Mutating a minibinder against a YdhG-like protein

The target is a YdhG-like domain-containing protein from Micrococcales.

Target sequence: MAPRFASVDDYIASYPEETRTQLAGVRRAIREAAPHAAEKISYGMATFTVDGKPLIYYAGWKNHVGLYPVPTGDRTFERAIAPYRRAKDTVRFPISRPVPLELIGQITELCLQRRAAAADQSE

Starting binder sequence: EKIFFKNLEDFIAYVQQGLFDYEAALEFLKKPKLSPEEKKLVISVLEDAKEETDNPKKKESFKKLIKVLQ

Every structure and outcome here comes from computation, not from measurement in an assay.

Variant 1. The starting binder receives A13I, A25M and E52D. In helix 1, A13 grazes target R4, while A25 in helix 2 has no stable contact. E52 in helix 3 lies against target W61, K62 and H64, with a hydrogen bond to H64 and a salt bridge to R92. Once these mutations are made, the predicted interaction is strengthened, and this becomes the current lead. I13 reaches target A2 and G44, and M25 stays off the interface. D52 keeps the packing but switches its polar contacts to the backbone of target K62 and N63. Added nonpolar surface or a better-fitting short acid could explain the gain, though neither is tested alone.

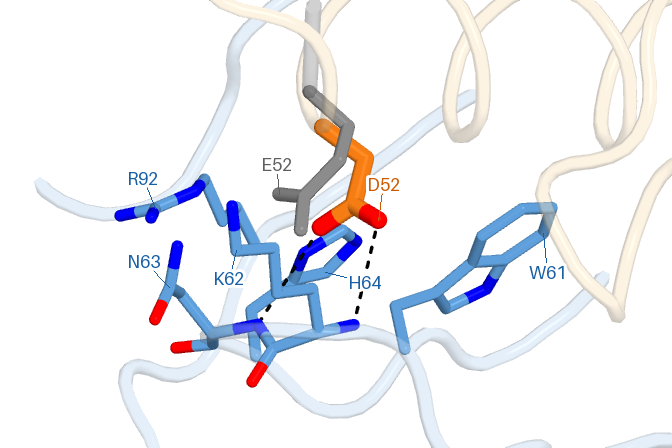
E52D beside target W61, K62, N63, H64 and R92, with the old side chain gray, the new one orange and target residues blue. Here and below, any dashes link polar atoms that lie close in one sampled model; the text follows the consensus of the predictions, so the two can differ.

Variant 2. E9D shortens a helix 1 acid that touches target R4 and Y43 and forms a salt bridge with R4. Here is the call: predicted binding is flat, so the lead keeps E9. D9 retains both the salt bridge and the Y43 contact, suggesting that either acid is long enough.

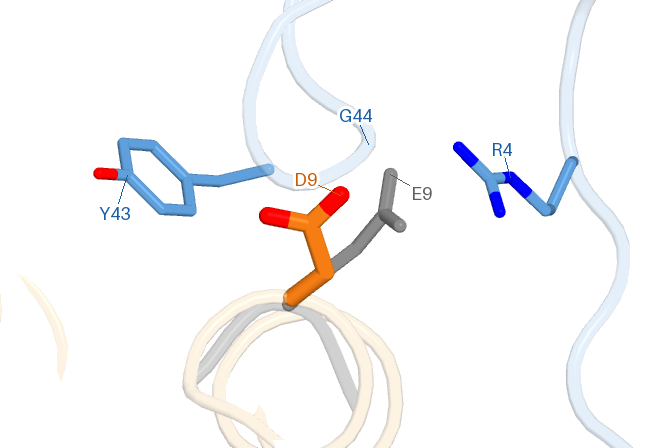
E9D beside target R4, Y43 and G44.

Variant 3. I12L moves the branch point of a helix 1 side chain resting on target Y43 and M45. I12L is a predicted gain for binding and joins the lead. L12 touches only Y43, binder Q16 moves its hydrogen bond from the backbone of target G60 to that of Y43, and binder L41 and V45 leave target M45. Since packing contacts are lost, the benefit may lie in how leucine seats the helix.

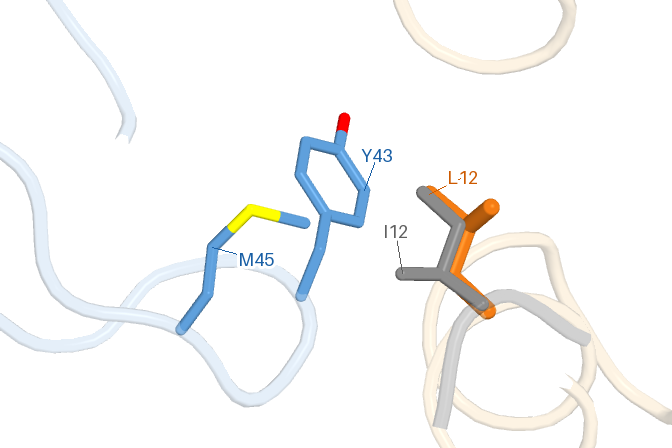
I12L beside target Y43 and M45.

Variant 4. D10E, E51D and D52K alter three acids. D10 in helix 1 pairs with target R4, and E51 in helix 3 with target R92. D52 touches target W61 and K62 and hydrogen-bonds to the K62 backbone. There is reason to expect much weaker binding, and the lead stands. E10 loses R4, whereas D51 forms salt bridges with target R86 and R92. K52 keeps only W61. Losing the backbone bond while placing a positive charge near target K62 is a plausible cause.

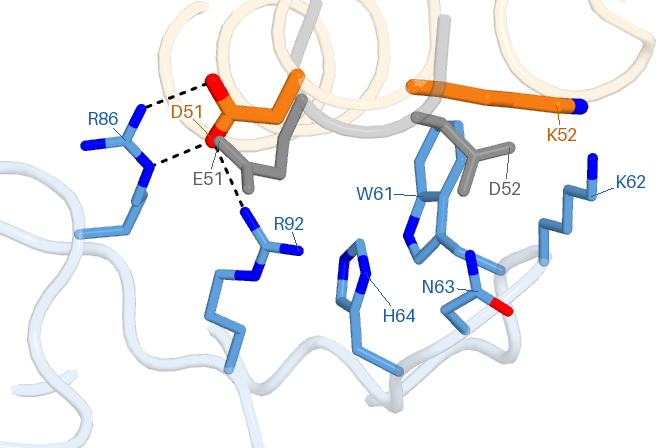
D52K and E51D beside target W61, K62, H64, R86 and R92.

Variant 5. D48A removes a helix 3 carboxylate that nestles among target W61, H64 and Y68 and hydrogen-bonds to each. Once it is made, the modelled interaction is undermined, so D48 stays. Alanine still touches W61 and Y68, but its methyl group cannot accept hydrogen bonds. These aromatic side chains carry polar groups, and they appear to need a polar partner.

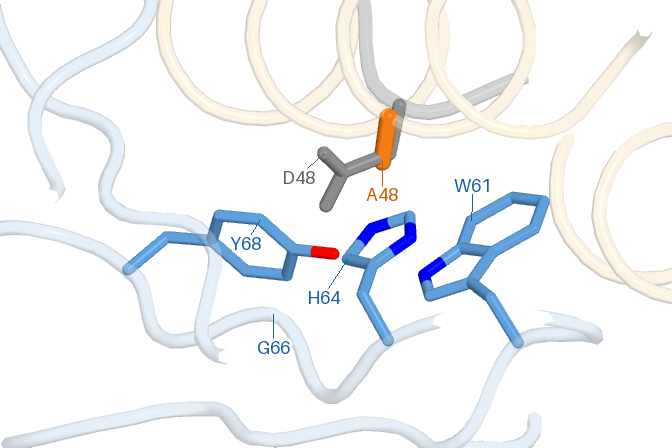
D48A beside target W61, H64, G66 and Y68.

Variant 6. D10E, on its own, lengthens the helix 1 acid paired with target R4. The call is that predicted binding is flat, and the lead is unchanged. E10 has no lasting target contact, so this salt bridge seems dispensable, perhaps because binder E9 also pairs with R4. That points to positions 51 and 52 for the loss in variant 4.

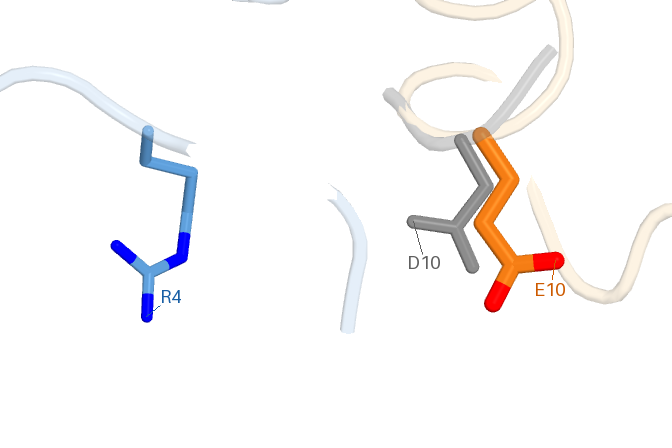
D10E beside target R4.

Variant 7. L19K in a loop, A24G in helix 2, and E37D and E47D in helix 3 come together. Of the old residues, only E47 consistently meets the target, at A87. The set is a computed gain for binding, and all four mutations enter the lead. D47 engages target R92 through a salt bridge and a hydrogen bond from its own backbone, while the other three remain off the interface. Binder S44 gains a hydrogen bond to target T90, and binder L41 and D48 settle against target M45 and R92, respectively. E47D is the likeliest contributor, but its effect is not isolated.

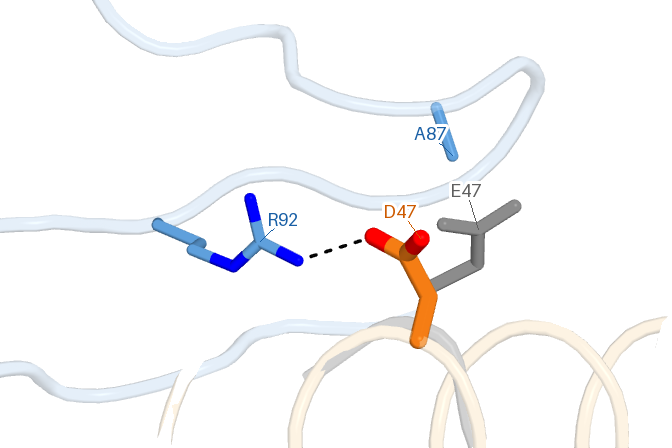
E47D beside target A87 and R92.

Variant 8. The mutations are I13W, G18W, L41A and E51W. I13 touches target R4 and G44, and loop residue G18 has no regular partner. In helix 3, L41 sits among target Y43, M45, Y57 and Y68, and E51 meets target H64 and R92. There is reason to expect far weaker binding, so none is kept. Each tryptophan finds target partners: F5 and Y11 for W13, W61 and K62 for W18, and R86 and R92 for W51. However, A41 loses its whole hydrophobic patch, and binder D52 loses target W61 and its hydrogen bonds with K62. The added bulk may displace the binder while leaving that patch uncovered.

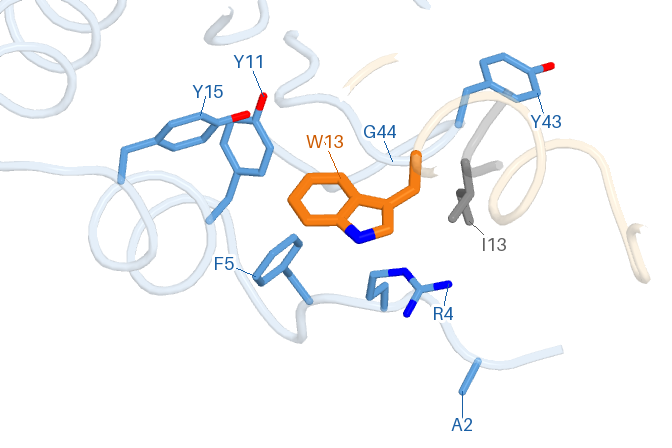
I13W beside target R4, F5, Y11, Y43 and G44.

Variant 9. L8K, L12V and A49I change two helix 1 leucines lying on target Y43 and a helix 3 alanine facing target W61. Once they are made, the predicted interaction is severely undermined, and the lead stands. K8 only brushes Y43, V12 and I49 keep their partners, and binder Q16 loses its bond to the Y43 backbone. Poorer nonpolar cover for Y43, crowding at W61, or both could be responsible.

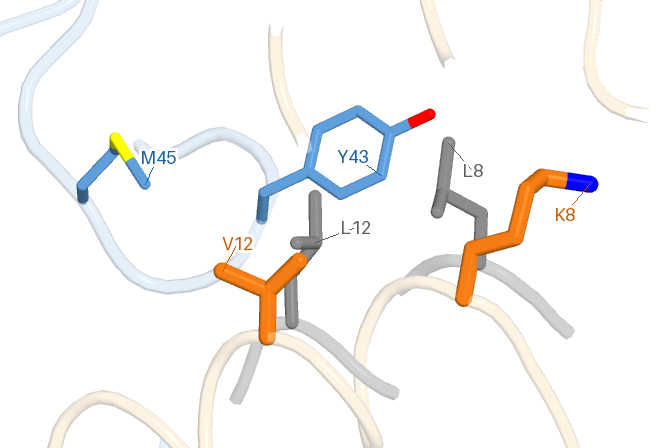
L12V and L8K beside target Y43 and M45.

Variant 10. This variant combines E9N, I13F, Q16V and L41T. E9 meets target R4 and Y43, I13 meets target R4 and G44, and L41 covers its hydrophobic patch. Q16 in helix 1 bonds to the target Y43 backbone and touches W61. Here is the call: predicted binding is down, and the set is dropped. N9 trades the R4 salt bridge for a bond to the Y43 backbone, and F13 adds contact with Y43. V16 touches target G44, M45 and W61 but has no hydrogen bond, while T41 keeps only target Y43 and Y57. The new packing apparently cannot offset the lost polar contacts and the smaller residue at 41.

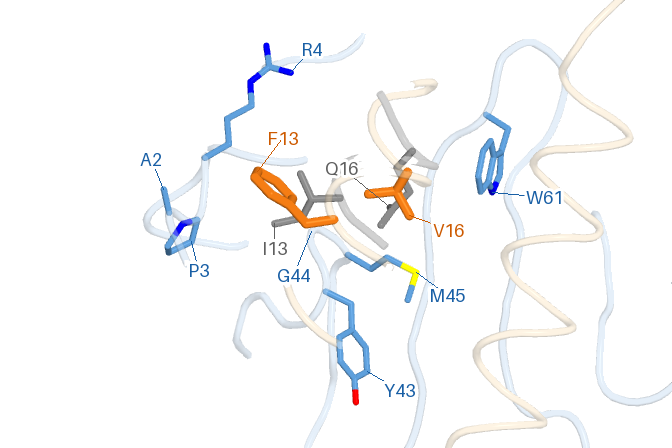
Q16V and I13F beside target R4, Y43, G44, M45 and W61.

Variant 11. A49P replaces the helix 3 alanine that rests against target W61. A49P is a predicted loss for binding, so alanine remains. P49 still touches W61, but binder D47 loses both its bonds to target R92, which gains a salt bridge with binder D52. Proline lacks the backbone NH that a helix uses for hydrogen bonding, so local distortion is a likely explanation.

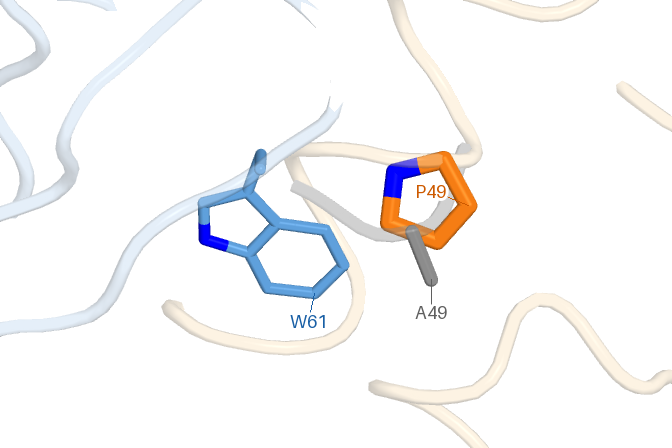
A49P beside target W61.

Variant 12. The mutations are L12Y, E38D and D48N. L12 lies on target Y43, which E38 in helix 3 just skims. D48 hydrogen-bonds to target W61, H64 and Y68 and, in the current lead, forms a salt bridge with R92. There is reason to expect much weaker binding, and the lead is retained. Y12 and D38 meet Y43 much as before. N48 touches W61 and hydrogen-bonds to R92, but the bonds to the aromatic side chains vanish, and binder D47 also releases R92. Together with D48A, this suggests that the carboxylate matters, although the bulky Y12 may add to the damage.

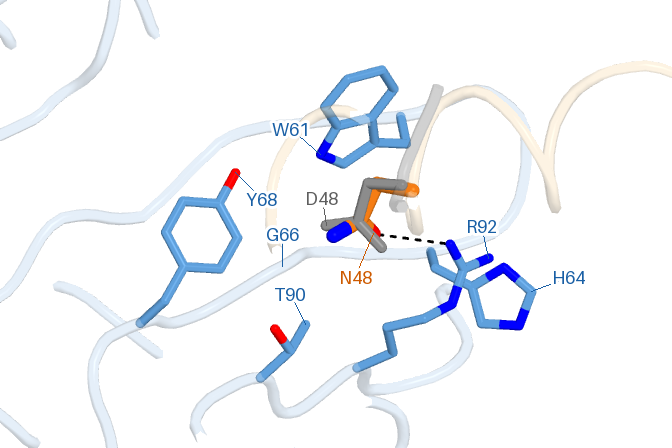
D48N beside target W61, H64, Y68 and R92.

Variant 13. L8M, D10V, L12Q and V45D are made together. Both leucines touch target Y43, D10 pairs with target R4, and V45 in helix 3 leans on target W61. With these in place, the computed interaction is greatly undermined, and none is carried forward. V10 loses R4, while M8, Q12 and D45 keep their partners. Binder D48 no longer rests against target Y68 or R92. Polar groups at 12 and 45 probably pay a price for shedding water against aromatic rings, and D45 may also repel nearby D48.

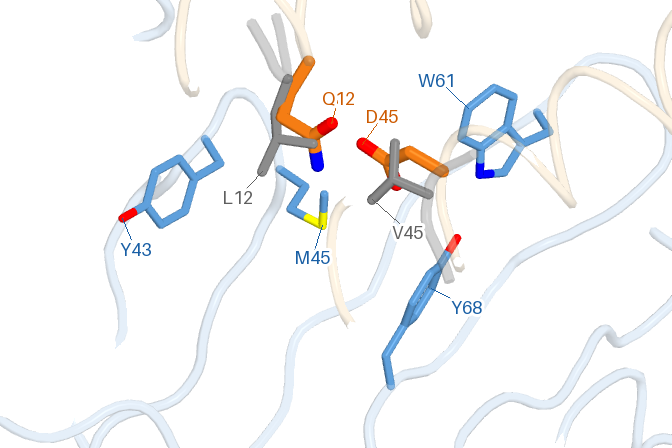
V45D and L12Q beside target Y43, M45, W61 and Y68.

Variant 14. This variant carries L12E, L41I and S44P. L12 meets target Y43, L41 covers its hydrophobic patch, and S44 in helix 3 touches target Y68 and hydrogen-bonds to T90. The call is that predicted binding is sharply down, so the lead stays. All three new residues keep the old packing partners, but P44 loses the T90 bond. The contacts alone hardly explain so large a drop. A charge against Y43 and a proline within the helix are both plausible causes.

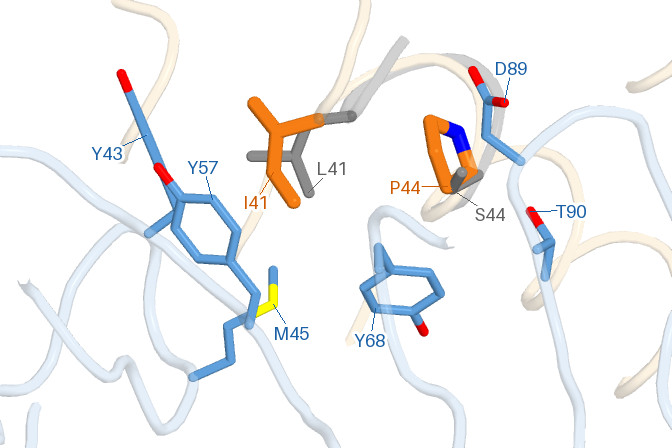
L41I and S44P beside target Y43, M45, Y57, Y68 and T90.

Variant 15. Q16N, Q17A, D47S and E51D each give a smaller side chain. In helix 1, Q16 engages target Y43 and W61, and Q17 touches target M1. D47 bonds to target R92, and E51 lies against target H64 and R92. The set is a modelled loss for binding and is left out. N16 keeps the Y43 backbone bond but loses W61, while A17, S47 and D51 make only glancing contact. Reduced reach and the missing salt bridge at 47 may together account for the result.

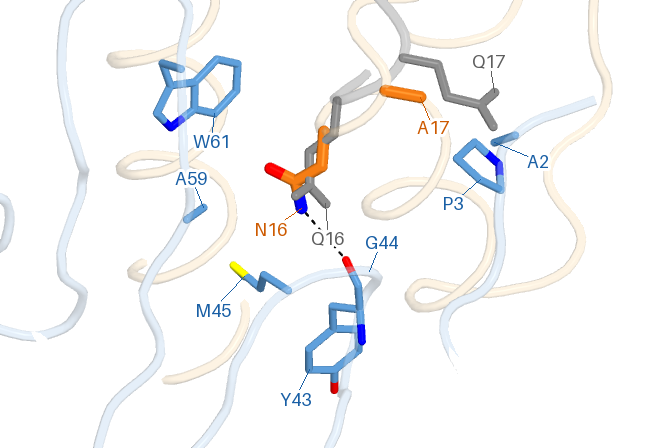
Q16N and Q17A beside target A2, P3, Y43 and W61.

Variant 16. D10E is applied to the current lead, where D10 forms a salt bridge with target R4. There is reason to expect neither stronger nor weaker binding, and D10 is kept. E10 loses R4, as does binder I13, which again suggests that these contacts contribute little.

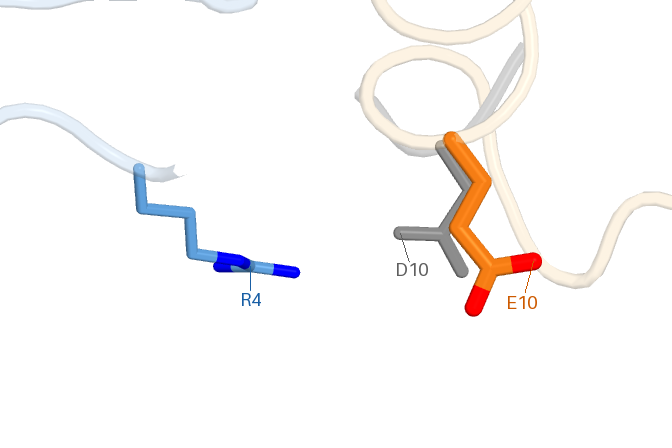
D10E beside target R4.

The best design overall is variant 7, which is predicted to bind far better than the start. It carries I12L, A13I, L19K, A24G, A25M, E37D, E47D and E52D.

Final binder sequence: EKIFFKNLEDFLIYVQQGKFDYEGMLEFLKKPKLSPDEKKLVISVLDDAKEDTDNPKKKESFKKLIKVLQ

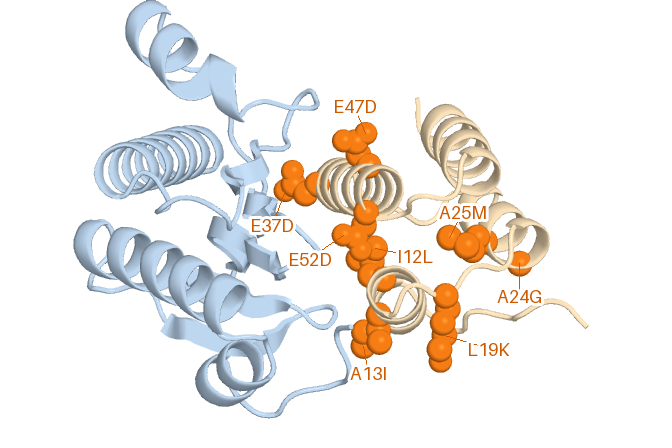
The final complex, with the target pale blue, the binder pale orange and side chains that differ from the start as orange spheres.

The predictions favor a binder that covers the target's aromatic surface with small or medium nonpolar side chains from helices 1 and 3. Binder L8 and L12 rest on target Y43, binder L41 spans target Y43, M45, Y57 and Y68, and binder V45 and A49 face target W61. Leucine at 12 is the only gain shown by a single mutation. Around this core, binder I13 adds packing, while Q16 and S44 hydrogen-bond to the target's Y43 backbone and T90, respectively.

They also favor short acids along helix 3. The clearest case is D48, which bonds to target W61, H64, Y68 and R92. Binder D47, paired with target R92, and binder D52, bonded to the target K62 backbone, are supported only by combined mutations. Binder positions 9 and 10 tolerate either acid.

Removing the carboxylate at 48 or placing proline at 49 is enough to weaken predicted binding. With less certainty about each individual change, the predictions also argue against proline at 44, lysine at 8 or 52, a smaller residue at 41, and polar or charged side chains at 12 and 45.